The target is ferredoxin from Rhodymeniophycidae.

Target sequence: MRVYDVEIQLYGETHMIPIDEDLTLLEGIEEFGLEVLYSCRAGVCMTCAAKILAGDVDLGAASITDDLKDQGYVLTCSGFPRSEGIKLEMNHFDDAYEKQYGQFENDN

Starting binder sequence: PSLEQERRRPMRKFFRLAKKLLNKWRNMSLDEVADKLLEHPELINPFRHVLMFPEESGFSEDELRRVREIVEHYRRVVAAQQ

Predicted structure:
């Protein structure tokens, strides 16, 4: 069973945390004791969105567009660590939401 | 600031989007709504979110019933395209 050290940037602080390859990123961060935002835990609502700055992550069954996947977004409730050297920047709901849904909110 | 308060803003945005789409499509048949969802599949997610948190959504029973119909019909449409 592999365990990866993941660098987490959260509220202006950097944490190095060990995450088992079988845990979602969210589960690993919670096990370490950090306070993270989530809601649905099912890859739907994007509250847990983070941005991959480095490393490889299995995105899982996240319901985000290919465009967001290509830009390095992950829903931490459904993503799994898959390499050493992962760096995640937490709390990317607002920009992920605007990119995926912004065109649908701007009707007058 | 509490975690509950910080979770509420994203939830409210998703509920608001779902309500907007439901109102925009209120006079469409389920087939017409499914066609819109096929063009923009990510738009199913606000409706799925409402059904996960129906009491927090503020949707009426009539609105919830239509959301269920939309999601169920779209699922059947997608399954038929395999």
């Amino acid at each position: 069973m592999r365990v990866y050290d993941v660098e987490i940037q959260l509220y202006g602080e950097t944490h190095m945390i060990p995450i088992d390859e079988d845990l979602t990123l969210l589960e690993g961060i919670e096990e370490f004791g950090l306070e993270v935002l989530y809601s649905c835990r099912a890859g739907v609502c994007m509250t847990c969105a983070a941005k991959i700055l480095a490393g490889d992550v299995d995105l899982g069954a996240a319901s985000i567009t290919d465009d967001l996947k290509d830009q390095g977004y992950v829903l931490t409730c459904s993503g799994f660590p898959r390499s050493e050297g992962i760096k995640l920047e937490m709390n990317h709901f607002d920009d992920a939401y605007e990119k995926q849904y912004g065109q649908f909110e701007n009707d007058n | 600031p509490s975690l509950e308060q910080e979770r509420r803003r994203p939830m409210r945005k998703f509920f608001r989007l779902a309500k907007k789409l439901l109102n925009k499509w209120r006079n469409m048949s389920l087939d017409e709504v499914a066609d819109k969802l096929l063009e923009h599949p990510e738009l199913i997610n606000p409706f799925r979110h409402v059904l996960m948190f129906p009491e927090e959504s503020g949707f009426s029973e009539d609105e919830l019933r239509r959301v269920r119909e939309i999601v169920e019909h779209y699922r059947r449409v997608v399954a038929a395209q395999q």

All structures and changes in binding here are computed, not measured.

## Mutant 1: M11I

Problem: The starting binder is the first baseline. Its M11, in helix 1, only grazes target S39. Should we worry that M11I might wreck binding?

Solution: Yes, binding is predicted to worsen. I11 rests against S39, but binder E6 loses its hydrogen bond to target Y11, and contacts with target Y97 and Y101 thin out. The branched side chain may shift how the helix sits.

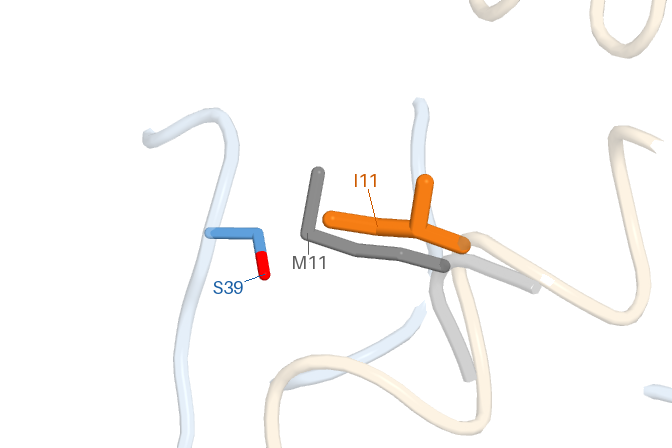
M11I beside target S39, with the old side chain gray, the new one orange and target residues blue. Only one of the repeated predictions is pictured each time, with dashes for its possible hydrogen bonds; only those that persist from model to model count as bonds in the text.

## Mutant 2: R7Q

Problem: Binder R7, in helix 1, lies against target Y38 and hydrogen-bonds to its backbone. For binding, is R7Q an upgrade or a downgrade?

Solution: Neither; it is predicted to be a sideways move. Q7 leaves Y38 for target L37, which perhaps compensates. R7 stays.

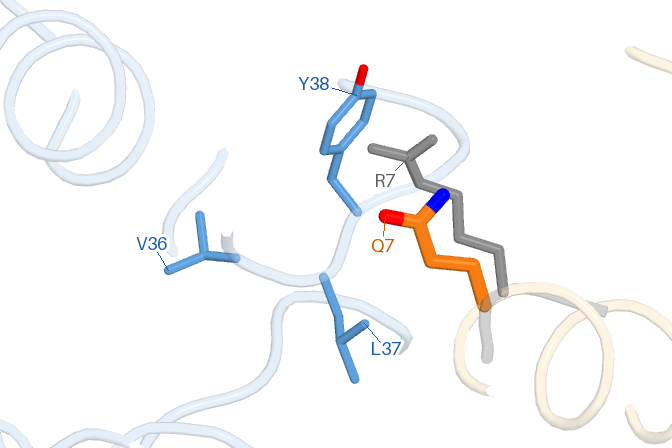
R7Q with target V36, L37 and Y38.

## Mutant 3: K20Y

Problem: Binder K20, further along helix 1, touches target E105 and hydrogen-bonds to its backbone. Does K20Y outperform the baseline at binding?

Solution: No, they are predicted to perform alike. Y20 touches and hydrogen-bonds to target D107 instead, apparently an even trade. K20 stays.

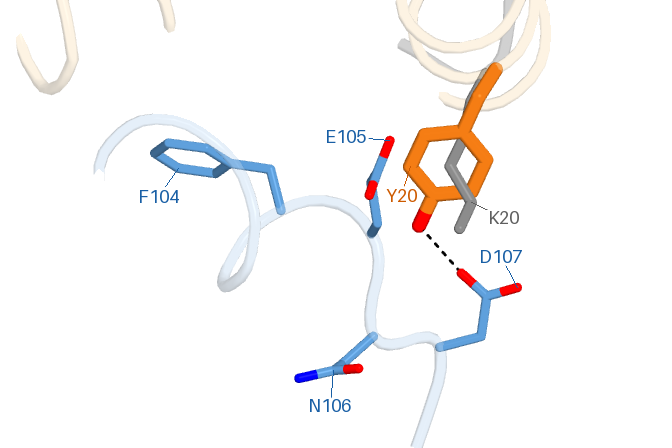
K20Y with target F104, E105, N106 and D107.

## Mutant 4: N45R

Problem: Binder N45, in helix 3, touches target V44 and hydrogen-bonds to target Y101 and the S63 backbone. Is there reason to fear N45R?

Solution: Yes, predicted binding is far worse, so N45 stays. R45 engages S63 but gives up V44 and Y101. Arginine is probably too long for the space that asparagine bridges.

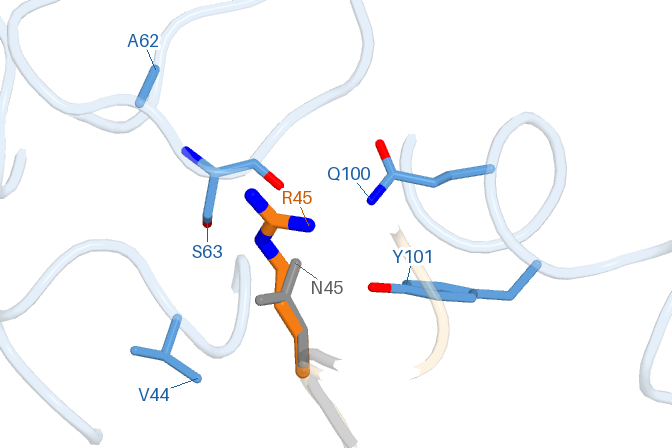
N45R with target V44, S63, Q100 and Y101.

## Mutant 5: P10Q and E32Q

Problem: Binder P10, in helix 1, touches target T47 and F93, while E32, in helix 2, has no lasting target contact. Is P10Q with E32Q an upgrade or a downgrade?

Solution: A predicted upgrade, and the new baseline. Q10 keeps only F93, and Q32 stays off the target. Binder K20 gains a salt bridge to target D107, and R7 moves from target Y38 to S39. Removing proline may steady the helix, and removing a negative charge may suit this acidic target, but neither mutation is tested alone.

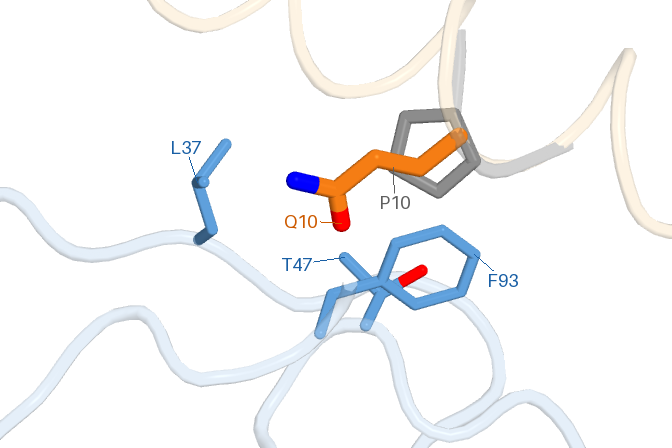
P10Q with target L37, T47 and F93.

## Mutant 6: R7F and K13I

Problem: In helix 1, binder R7 now touches target S39. Binder K13 lies against target F93 and Y97 and forms a salt bridge with D94. Does R7F with K13I outperform the baseline?

Solution: No, it is predicted to underperform, and both mutations are dropped. F7 touches target Y38 and S39. I13 keeps the aromatic contacts but loses the salt bridge and a backbone hydrogen bond to Y97. Losing positive charge may be the cost, though the blame cannot be divided.

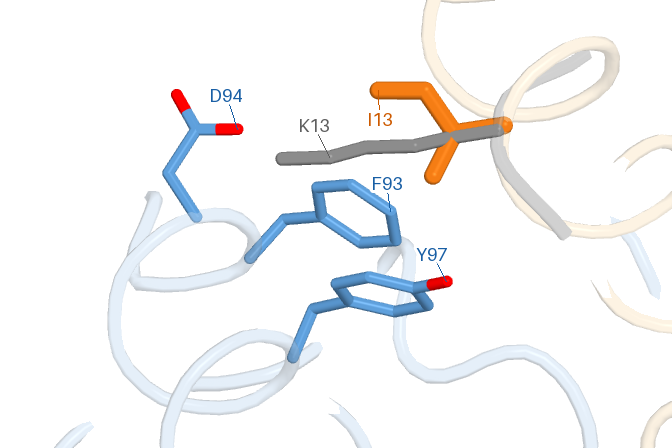
K13I with target F93, D94 and Y97.

## Mutant 7: L3I

Problem: Binder L3, at the start of helix 1, sits against target E35 and L37. Could L3I spoil binding?

Solution: No, the prediction leaves binding about where it was. I3 touches the same residues, suggesting that the exact branching matters little. L3 stays.

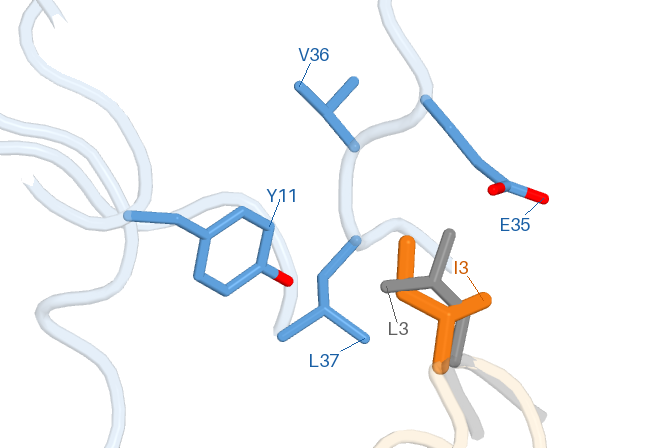
L3I with target Y11, E35, V36 and L37.

## Mutant 8: E42R

Problem: Binder E42, in helix 3, touches target T65, Q100 and Y101, and its backbone hydrogen-bonds to Y101. Is E42R an upgrade or a downgrade?

Solution: Neither, by prediction, so E42 stays. R42 exchanges T65 for target S63 and I64, while binder R48 loses its hydrogen bond to S63. The Q100 and Y101 contacts survive, which may explain why reversing the charge is tolerated.

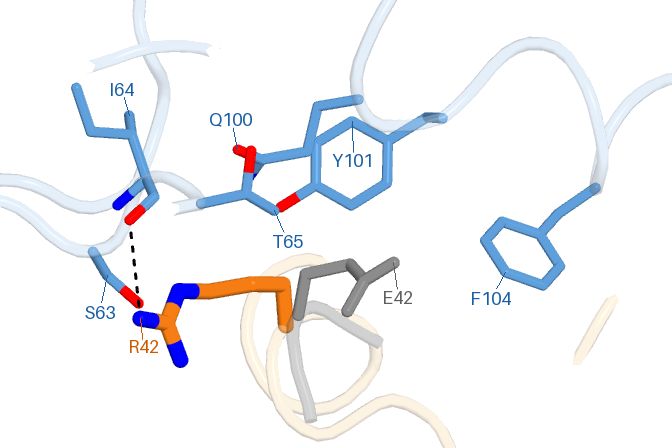
E42R with target S63, I64, T65, Q100 and Y101.

## Mutant 9: L3M

Problem: Binder L3 still rests on target E35 and L37. Does L3M outperform the baseline?

Solution: No, their predicted binding is similar, and L3 stays. M3 also reaches target V36, but binder E6 and R7 lose contact with target L37 and S39, respectively. Various nonpolar side chains seem to serve here.

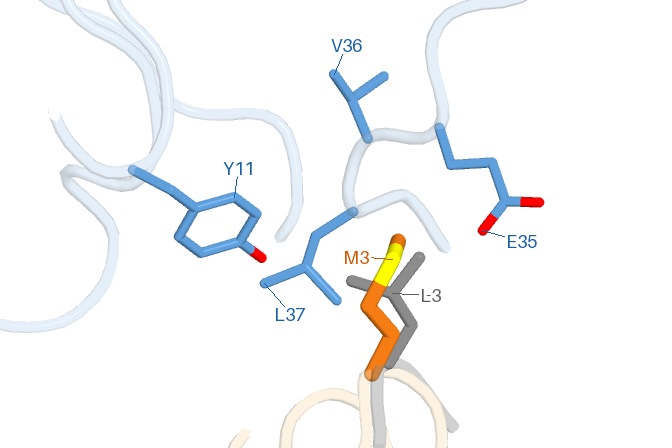
L3M with target Y11, E35, V36 and L37.

## Mutant 10: N45T

Problem: Binder N45 links target V44, S63 and Y101. Should we worry about N45T?

Solution: Yes, binding is expected to weaken, so N45 stays. T45 touches V44 and S63 but hydrogen-bonds to neither S63 nor Y101. With both a longer and a shorter replacement faring worse, asparagine's reach and amide group seem to suit this site.

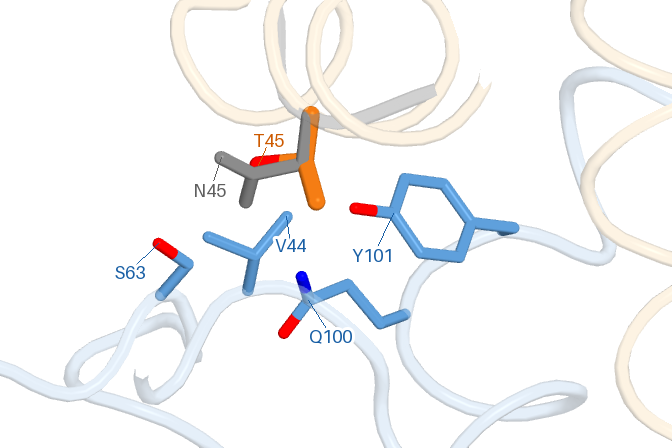
N45T with target V44, S63, Q100 and Y101.

## Mutant 11: R7S

Problem: Binder R7 lies against target S39. Is R7S an upgrade or a downgrade?

Solution: A predicted downgrade, so R7 stays. S7 only skims target L37 and Y38. Since glutamine was tolerated earlier, the likely problem is too little reach rather than lost charge alone.

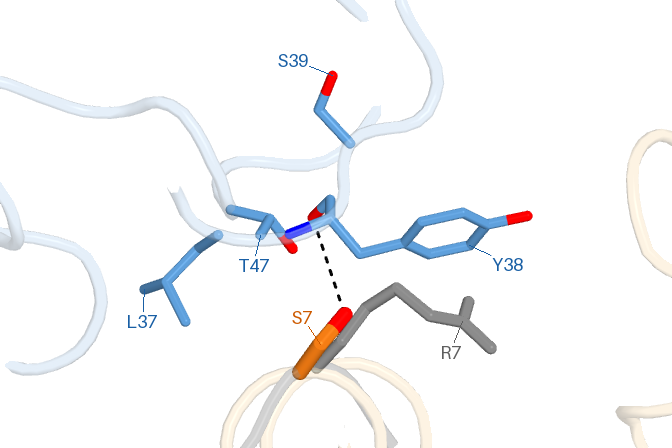
R7S with target L37, Y38, S39 and T47.

## Mutant 12: L17M and F53N

Problem: Binder L17, in helix 1, nestles against target Y97, Y101 and F104. Binder F53, in a loop, touches target C40. Does L17M with F53N outperform the baseline?

Solution: No, it underperforms in the prediction and is set aside. M17 leaves both tyrosines, touching F104 and E105, while N53 loses steady contact with the target. Either loss of nonpolar contact could be responsible.

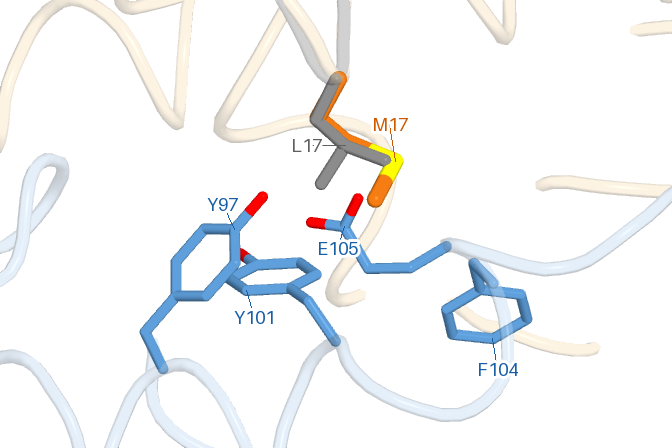
L17M with target Y97, Y101, F104 and E105.

## Mutant 13: F14L

Problem: Binder F14, in helix 1, touches target V44, C45, Y97 and Y101. Might F14L wreck binding?

Solution: No, it is predicted to enhance it, and joins the baseline. L14 keeps all but V44, and binder F53 gains target S39. Leucine may fit more comfortably, but the contacts do not explain the gain: binder N45 even loses its hydrogen bond to Y101, and K20 its salt bridge to target D107.

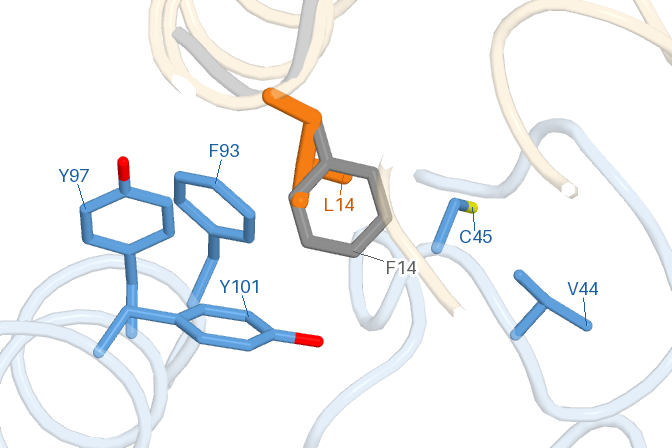
F14L with target V44, C45, F93, Y97 and Y101.

## Mutant 14: I44V

Problem: Binder I44, in helix 3, makes no persistent contact with the target. Is I44V an upgrade or a downgrade?

Solution: Neither; predicted binding hardly moves. Valine also stays clear of the target, so the trim probably goes unfelt at the interface. I44 stays.

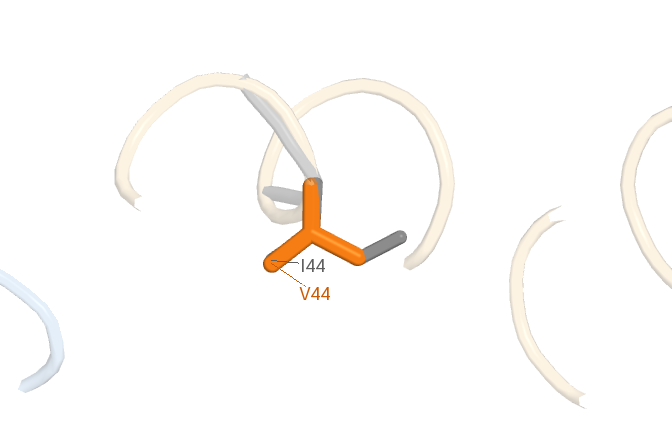
I44V, with no target residue close enough to be drawn.

## Mutant 15: L3E and K20E

Problem: Binder L3 touches target E35 and L37, and binder K20 hydrogen-bonds to the backbone of target E105. Does L3E with K20E outperform the baseline?

Solution: No, it is predicted to underperform, and neither mutation is kept. E3 holds L37 and hydrogen-bonds to target Y11, but sits near the negative E35. E20 loses its hydrogen bond and merely brushes target F104 through N106. Repulsion is plausible at either site.

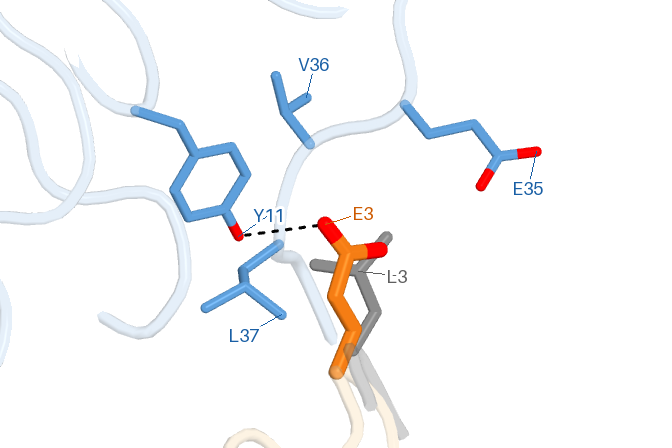
L3E with target Y11, E35, V36 and L37.

## Mutant 16: H49A

Problem: Binder H49, in helix 3, makes only glancing contact with target V44 and C45. Should we fear for binding with H49A?

Solution: No, the prediction improves, and H49A joins the baseline. A49 just grazes V44, while binder R7 gains target Y38 and binder M11 gains C45. Removing the ring may let helix 1 settle closer.

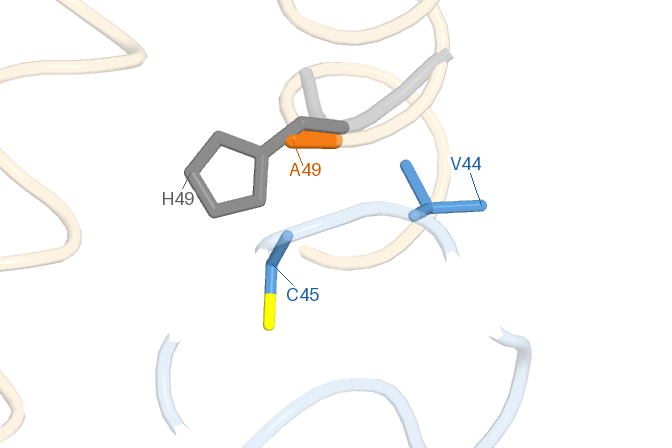
H49A with target V44 and C45.

## What this target wants

The best design carries P10Q, F14L, E32Q and H49A. It is predicted to bind far better than the start, with a confidently modelled interface.

Final binder sequence: PSLEQERRRQMRKLFRLAKKLLNKWRNMSLDQVADKLLEHPELINPFRAVLMFPEESGFSEDELRRVREIVEHYRRVVAAQQ

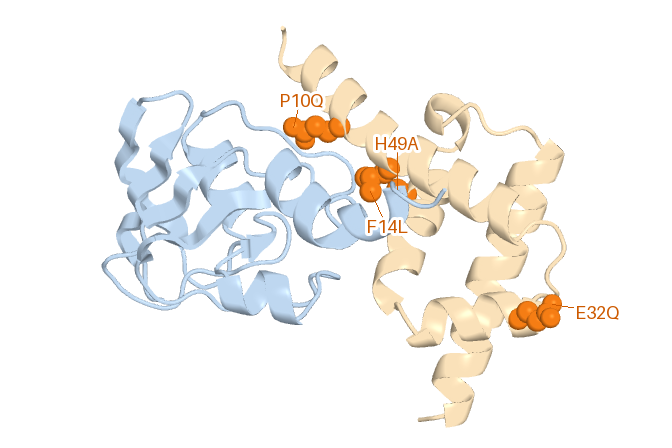
The final complex, with the target pale blue, the binder pale orange and side chains that differ from the start as orange spheres.

The predictions favor nonpolar side chains against the target's aromatic helical surface and nearby loop. Binder L14, L17, L43 and P46 cover target Y97, Y101 and F104, while binder M11, M52 and F53 meet target S39, C40, V44 and C45. Bulk is not always useful: leucine beats phenylalanine at binder position 14, and alanine beats histidine at 49.

Among polar contacts, the predictions favor asparagine at binder position 45, beside target V44 and S63, and a long side chain at 7. The best design also keeps binder R9 and K13 paired with target D94, and K24 with D107. Its Q10 and Q32 are supported only as a pair.

Binder position 3 accepts several nonpolar residues, 20 accepts tyrosine and 42 accepts arginine. The predictions argue against arginine or threonine at 45, serine at 7 and isoleucine at 11. They also disfavor paired mutations that strip positive charge from helix 1, add glutamates beside the target's acidic residues, or give up the nonpolar contacts at 17 and 53.